The target is a bacterial flavin reductase like domain-containing protein: MENFKQIDPAEITDNFIRAIGREWMLVTAGNRESCNTMTASWGLIGFIWGRPVAQFVIRPQRYTREFVDREERATLSFFSPEYRAALEYCGSRTGRTEDKIRNAGLTVACTDDGVPAPAEARLILQCRKLYVGRIRPEGFVDRSCDTKWYPQHDYHEVYIAEIERAYVRK

The starting binder is a nanobody, numbered sequentially along its chain: QVQLQESGGGLVQPGGSLRLSCAASGSIFSRYTMGWYRQAPGKQRELVAAIDSKGSTSYADSVKGRFTISRDNAKNTVYLQMNSLKPEDTAVYYCTADNIPLGLFYWGQGTQVTVSS

Structure prediction before any mutation:
């Protein structure tokens, strides 16, 4: 993490509605020898259970879910606009058949705890899983969200994870 | 909303060929990554091939050199040309449309491919 400094998660100044929903993020999990990433435009940053947390979601068929499920930690990574093509690449390809990170023109780095992340990010959140759930169809108050986003019942897995470290580019 | 309908499955001898088609309805087909998954009896669905909105392709190792994915954005259709078919290719083949940034993923109903002597 040579080009990064750590900050207290409470000092993060991003507007995460824009950072997640419009600028997107990469969800990365694994170790230095084997990791995978996917582009995500859904998630939350907040505070629950007395700690700063991130919520991110993964459909069951995503390759990255296998990595996130078996690892204690993952990273959420955010980028400046010149990396939009890399995010589009990671959002249109699967790591099952290629080294998606390298082919997107990104480099794997590890946090101080050995958690993989793309070195080209402007902000990296190291997250430790606290809770794993799934969107339940009986929980929808507005049923149109169920019918629009889950017509084939592939409900997202929901991860709530403590933000252990925040890395901002120097 | 995207709806996907596969066609072109059937029974074929080892070494034979089939071409699967998938017609998509709905707007913005050209922005989706289209793909094919398959599920053999007693196995999990596996990715076979994908083609992104720019025409770049990827393949599972088990089908490289034998299968070719292509798309026709004017017809909202994706194809899977399957050559040199083996009994191991026997499965239900599902067309998919994927747009991760929009949080969207669609499956077709599936078409059966059977390779037997």
């Amino acid at each position: 993490m040579e080009n990064f400094k750590q900050i207290d998660p409470a000092e993060i100044t991003d507007n995460f509605i824009r950072a997640i929903g419009r600028e997107w993020m990469l969800v990365t999990a694994g170790n230095r020898e084997s990791c995978n990433t996917m582009t995500a435009s859904w998630g939350l940053i907040g505070f629950i259970w007395g700690r700063p947390v991130a919520q991110f979601v993964i459909r069951p068929q995503r390759y990255t879910r296998e990595f996130v499920d078996r690892e204690e930690r993952a990273t959420l990574s955010f980028f400046s606009p010149e990396y939009r093509a890399a995010l589009e690449y990671c959002g249109s390809r699967t790591g099952r058949t290629e080294d998606k990170i390298r082919n997107a023109g990104l480099t794997v780095a590890c946090t101080d705890d050995g958690v993989p992340a793309p070195a080209e990010a402007r902000l990296i959140l190291q997250c430790r899983k606290l809770y794993v759930g799934r969107i339940r169809p009986e929980g929808f108050v507005d049923r149109s969200c169920d019918t629009k986003w889950y017509p084939q019942h592939d409900y997202h897995e929901v991860y709530i994870a403590e933000i252990e470290r925040a890395y901002v580019r120097k | 909303q995207v709806q996907l309908q596969e066609s072109g499955g059937g029974l074929v001898q080892p070494g034979g060929s089939l071409r699967l088609s998938c017609a998509a309805s709905g707007s913005i087909f050209s922005r989706y990554t289209m793909g094919w998954y398959r599920q053999a009896p007693g196995k999990q669905r596996e990715l076979v091939a994908a083609i992104d909105s720019k025409g770049s392709t990827s393949y599972a190792d088990s089908v490289k050199g034998r299968f070719t994915i292509s798309r026709d954005n004017a017809k909202n259709t994706v194809y899977l040309q399957m050559n040199s078919l083996k009994p191991e290719d026997t499965a239900v083949y599902y067309c998919t449309a994927d747009n991760i940034p929009l949080g969207l993923f669609y499956w077709g109903q599936g078409t059966q491919v059977t390779v037997s002597s």

All structures and effects on binding here are a model's predictions, not measurements.

In the binder's CDR3, Pro101 rests against target Trp24 and makes a backbone hydrogen bond to target Ser41. Which is predicted to bind more strongly, the P101V mutant or the starting design? The mutant appears stronger and becomes the reference, the best design so far. Valine keeps both contacts, so they do not explain the gain; freeing the loop from proline's ring may help.

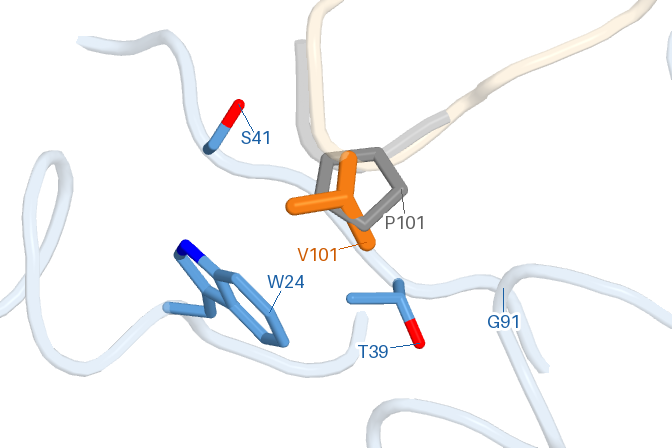
P101V near target Trp24 and Ser41, with the old side chain gray, the new one orange and target residues blue. Throughout, dashed lines are the polar contacts of just the one model drawn; a bond that most other predictions lack is treated as absent in the text.

Also in CDR3, Ile100 nestles against target Met38, Thr39, Arg62 and Gly91, while Phe105 lies against target Arg59, Gln61 and Arg62. Do I100V and F105W together strengthen predicted binding? No, it gets much weaker. The model cannot place this mutant reliably. One side chain shrinks and the other grows, and either could spoil the fit.

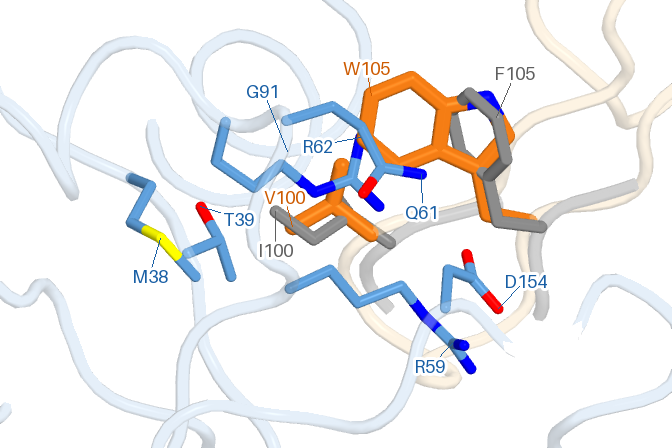
I100V and F105W among target Met38, Thr39, Arg59, Gln61 and Arg62.

Is F105K, which replaces that same ring beside target Arg59, Gln61 and Arg62, likely to gain or lose affinity? It is predicted to lose a great deal, and no dependable pose emerges. Lysine probably fails by removing a flat packing surface and bringing positive charge between two arginines.

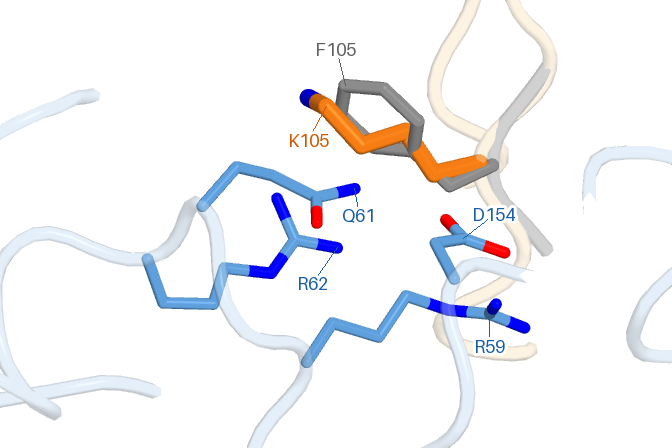
F105K, laid onto the earlier design's pose, beside target Arg59, Gln61 and Arg62.

Thr57, in the binder's CDR2, hydrogen-bonds through its backbone to target Arg93. True or false: T57E changes predicted binding very little? True, and the reference stays. Glutamate only grazes Arg93 and forms no salt bridge, so a nearby opposite charge is evidently not enough.

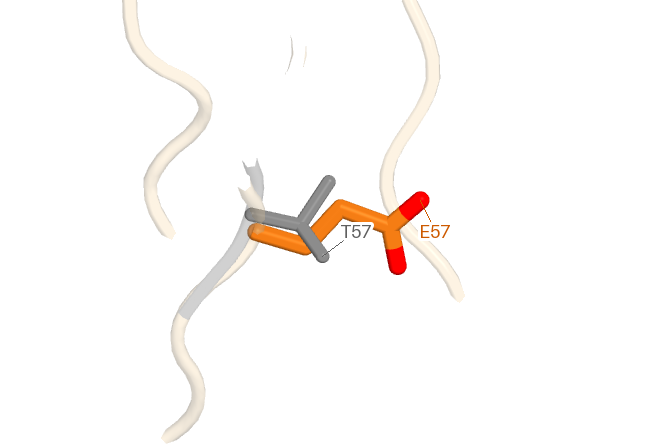
T57E, with no target residue close enough to be drawn.

Asp98 in CDR3 forms a salt bridge with target Arg62. How does D98I rank against the reference? The reference is predicted to bind far more strongly. The mutant's placement is uncertain, but isoleucine cannot pair with arginine, and losing that charge pair is the likely cost.

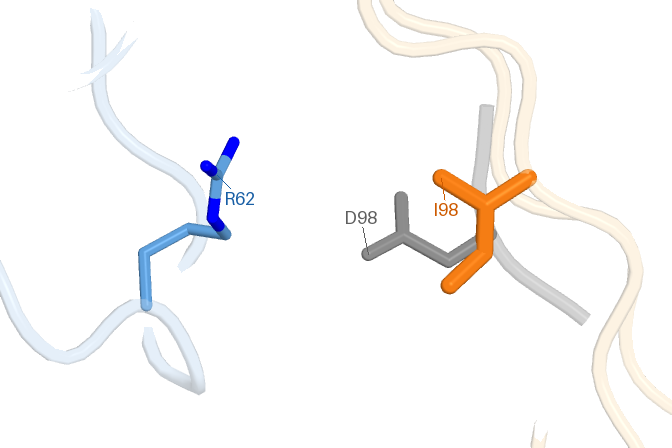
D98I beside target Arg62.

Asp52 in CDR2 presses against target Arg93 and forms a salt bridge with it. Does D52E strengthen predicted binding? No, it weakens it, leaving no trustworthy pose. Since the charge is unchanged, glutamate's extra carbon may put the carboxylate out of position.

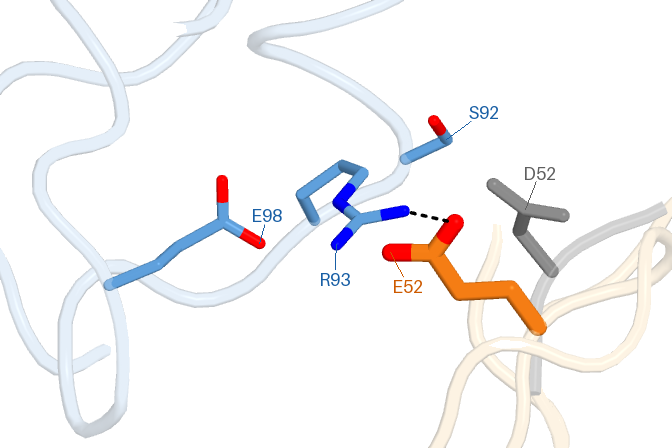
D52E near target Ser92, Arg93 and Glu98.

The binder's Val101 sits against target Trp24, its backbone bonded to target Ser41. Should V101D gain or lose affinity? A large loss is predicted, with no convincing complex. Aspartate presumably gives up favorable contact with water and gets little back from the tryptophan ring.

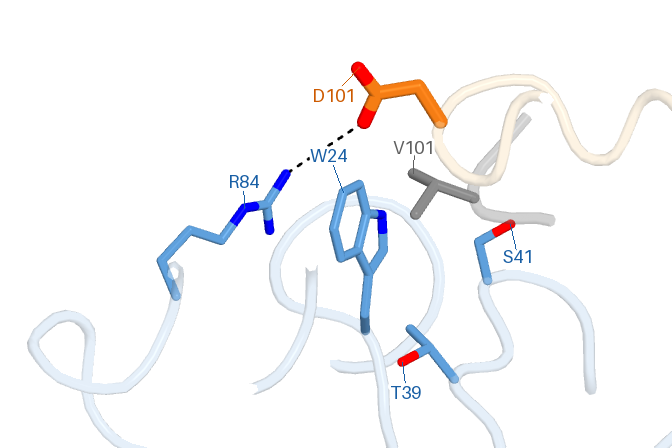
V101D near target Trp24, Thr39 and Ser41.

Ser58 in CDR2 touches and hydrogen-bonds to target Thr97, and the binder's Ile100 fits against target Met38, Thr39, Arg62 and Gly91. True or false: S58A with I100K changes predicted binding very little? False; it deteriorates sharply, and the pose is unreliable. A lost hydroxyl or a positive charge near Arg62 could be responsible, and this pair cannot tell us which.

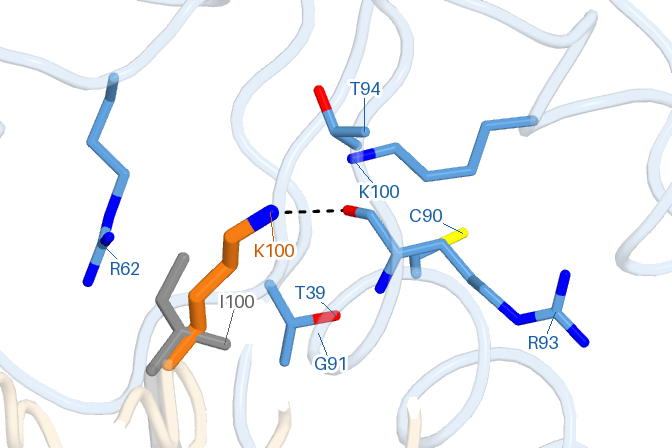
I100K near target Thr39, Arg62 and Gly91.

Which should bind more strongly, the reference, with Phe105 against target Arg59, Gln61 and Arg62, or a mutant carrying F105W alone? The reference, by a wide predicted margin. The mutant finds no credible pose, suggesting that tryptophan is too bulky or wrongly shaped here. This replacement could account for the earlier loss with I100V, whose own effect remains unknown.

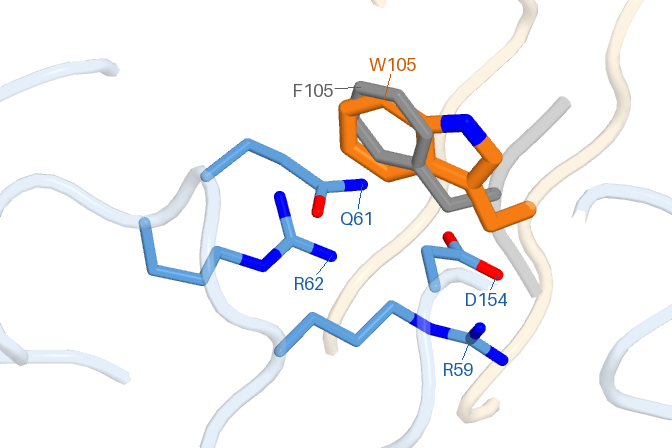
F105W beside target Arg59, Gln61 and Arg62.

The binder's Thr57 bonds through its backbone to target Arg93, and its Asp98 pairs with target Arg62. Does T57L with D98S strengthen predicted binding? No, it falls steeply, and the model settles on no clear pose. Losing the salt bridge would fit the D98I result, although leucine may also contribute.

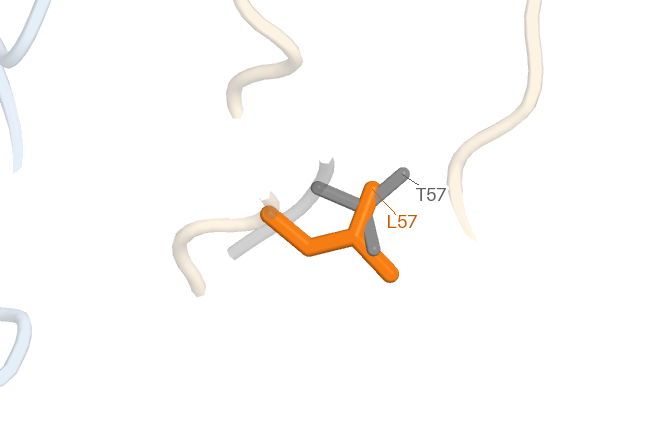
T57L, with no target residue near enough to be shown.

Is affinity likely to rise or fall with T57P, at the CDR2 position whose backbone bonds to target Arg93? It is predicted to rise, and this mutant becomes the reference, carrying P101V and T57P. The backbone bond survives. With no new contact to explain the gain, proline may be holding the backbone in a suitable shape.

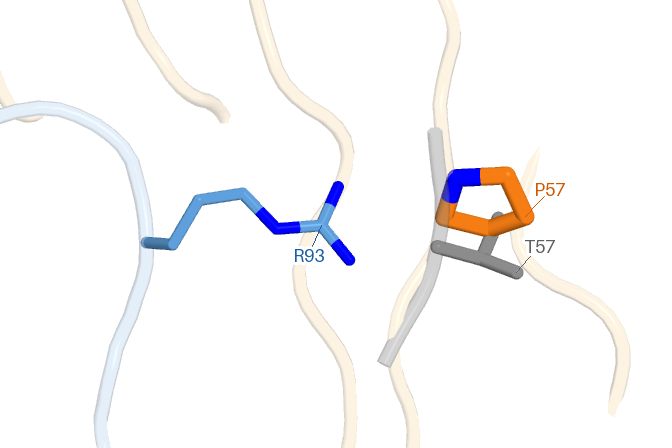
T57P beside target Arg93.

In CDR3, Leu104 leans on target Trp149, and Phe105 on target Arg59, Gln61 and Arg62. True or false: L104I with F105W changes predicted binding very little? False; it worsens greatly, with no reliable placement. F105W was already damaging alone, so this says little about isoleucine at 104.

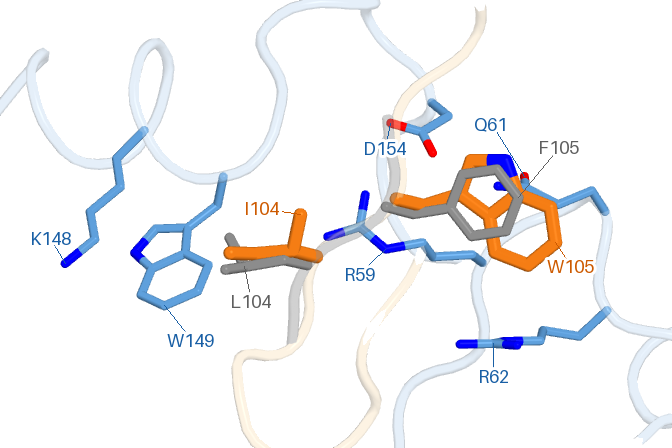
L104I and F105W near target Arg59, Gln61, Arg62 and Trp149.

In CDR2, Ser56 hydrogen-bonds to target Arg93 through both backbone and side chain, while Ser58 now only brushes target Arg93 and Thr97. How does S56G with S58G rank against the reference? The mutant is predicted to be far stronger and becomes the reference, keeping the two earlier replacements.

Gly56 retains the backbone bond, and Gly58 stays in slight contact. Elsewhere, the binder's Ile100 gains packing against target Arg62 but loses a backbone bond to target Ser41, and framework Leu47 loses contact with target Thr94. The glycines may let the binder settle differently, but the contacts do not clearly explain so large a gain, and neither replacement can be credited alone.

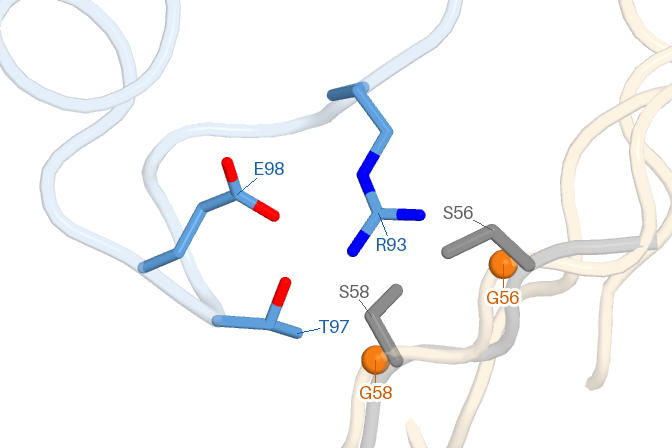
S56G and S58G near target Arg93, Thr97 and Glu98.

Thr33 in CDR1 hydrogen-bonds to the backbone of target Ser92, and the binder's Leu104 rests on target Trp149. Do T33E and L104W strengthen predicted binding? No, it becomes much weaker, and the pose is in doubt. Glutamate lacks threonine's hydroxyl, and tryptophan may crowd Trp149; either could be the cause.

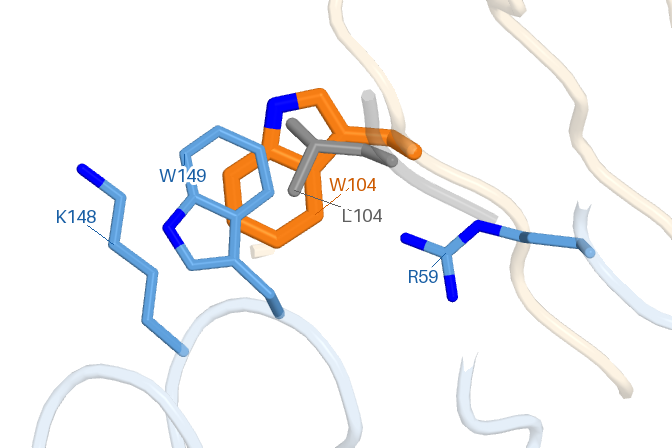
L104W near target Arg59, Lys148 and Trp149.

The binder's Val101 still contacts target Trp24 and Ser41. Would the reversal V101P gain or lose affinity? It is predicted to lose affinity. Proline makes the same packing contact and backbone bond, so valine's advantage, seen again with the altered CDR2, may lie in subtler fit or loop shape.

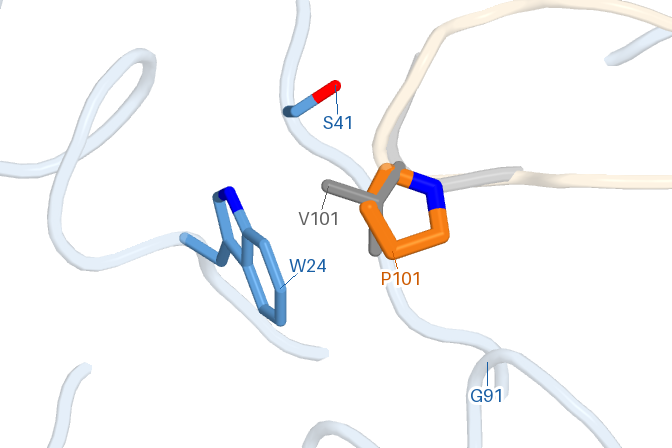
V101P near target Trp24, Ser41 and Gly91.

True or false: D52F, which replaces the CDR2 aspartate that lies against and pairs with target Arg93, changes predicted binding very little? False; it deteriorates badly. Phenylalanine packs against target Ser92 and Arg93, but the salt bridge is gone. The binder's Lys54 gains a backbone bond to Arg93 while its Pro57 loses one. Taken with D52E, this suggests that both charge and reach matter.

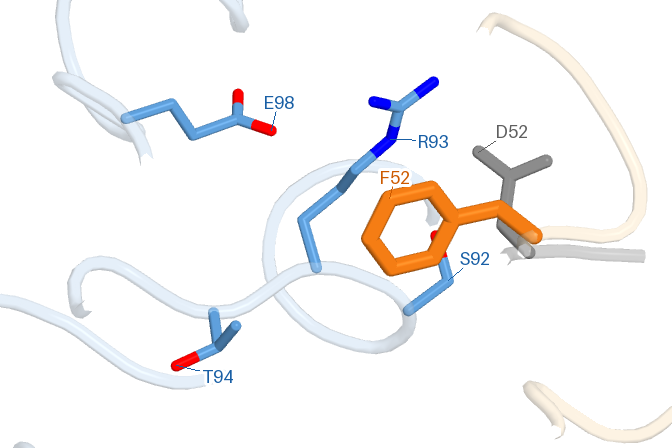
D52F among target Ser92, Arg93, Thr94 and Glu98.

Gly56 in CDR2 holds target Arg93 by a backbone hydrogen bond. Which is predicted to bind more strongly, G56W or the reference? Neither; they look equivalent, so the reference stays. Tryptophan keeps the bond and adds contact with target Tyr89 to no clear benefit. Small size therefore seems unnecessary here.

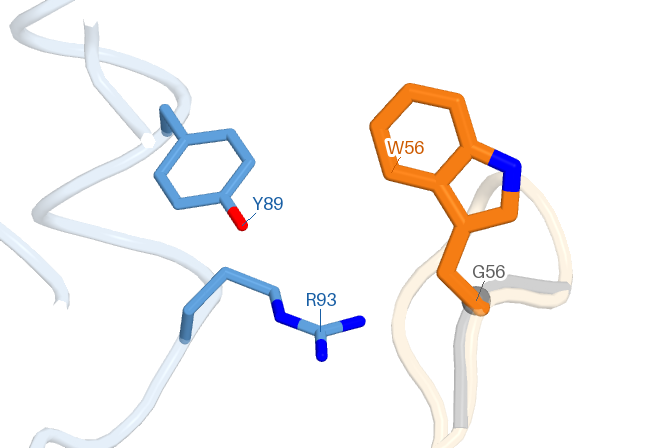
G56W beside target Tyr89 and Arg93.

The best design carries S56G, T57P, S58G and P101V. It is predicted to bind far better than the start, with moderate confidence in its interface: QVQLQESGGGLVQPGGSLRLSCAASGSIFSRYTMGWYRQAPGKQRELVAAIDSKGGPGYADSVKGRFTISRDNAKNTVYLQMNSLKPEDTAVYYCTADNIVLGLFYWGQGTQVTVSS

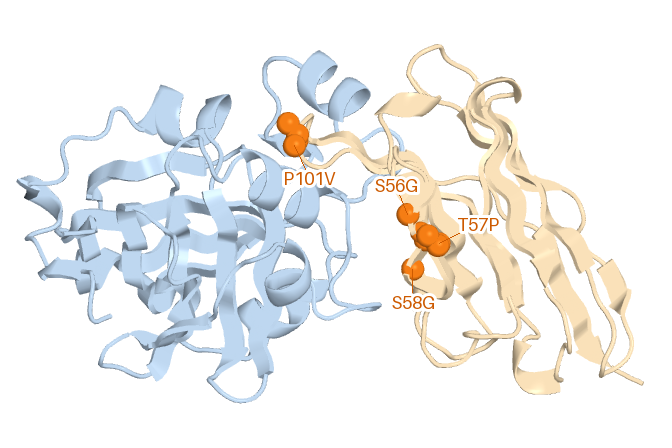
The final complex, with the target pale blue, the binder pale orange and side chains that differ from the start as orange spheres.

For this target, the predictions favor aspartates at binder positions 52 and 98, paired with target Arg93 and Arg62. In CDR3 they favor valine at 101 against target Trp24 and phenylalanine at 105 against target Arg59, Gln61 and Arg62. In CDR2, backbone bonds to target Arg93 seem to matter more than added side-chain contact: proline suits 57, glycines at 56 and 58 help as a pair, and 56 tolerates bulk.

The binder's Thr33, Ile100 and Leu104 are sensible to keep, though they were only changed alongside other positions. Its Gly103, Tyr106 and Trp107 also contact the target but are untested. The predictions argue against hydrophobic replacements for either aspartate, a longer acid at 52, a negative charge at 101, and lysine or tryptophan at 105.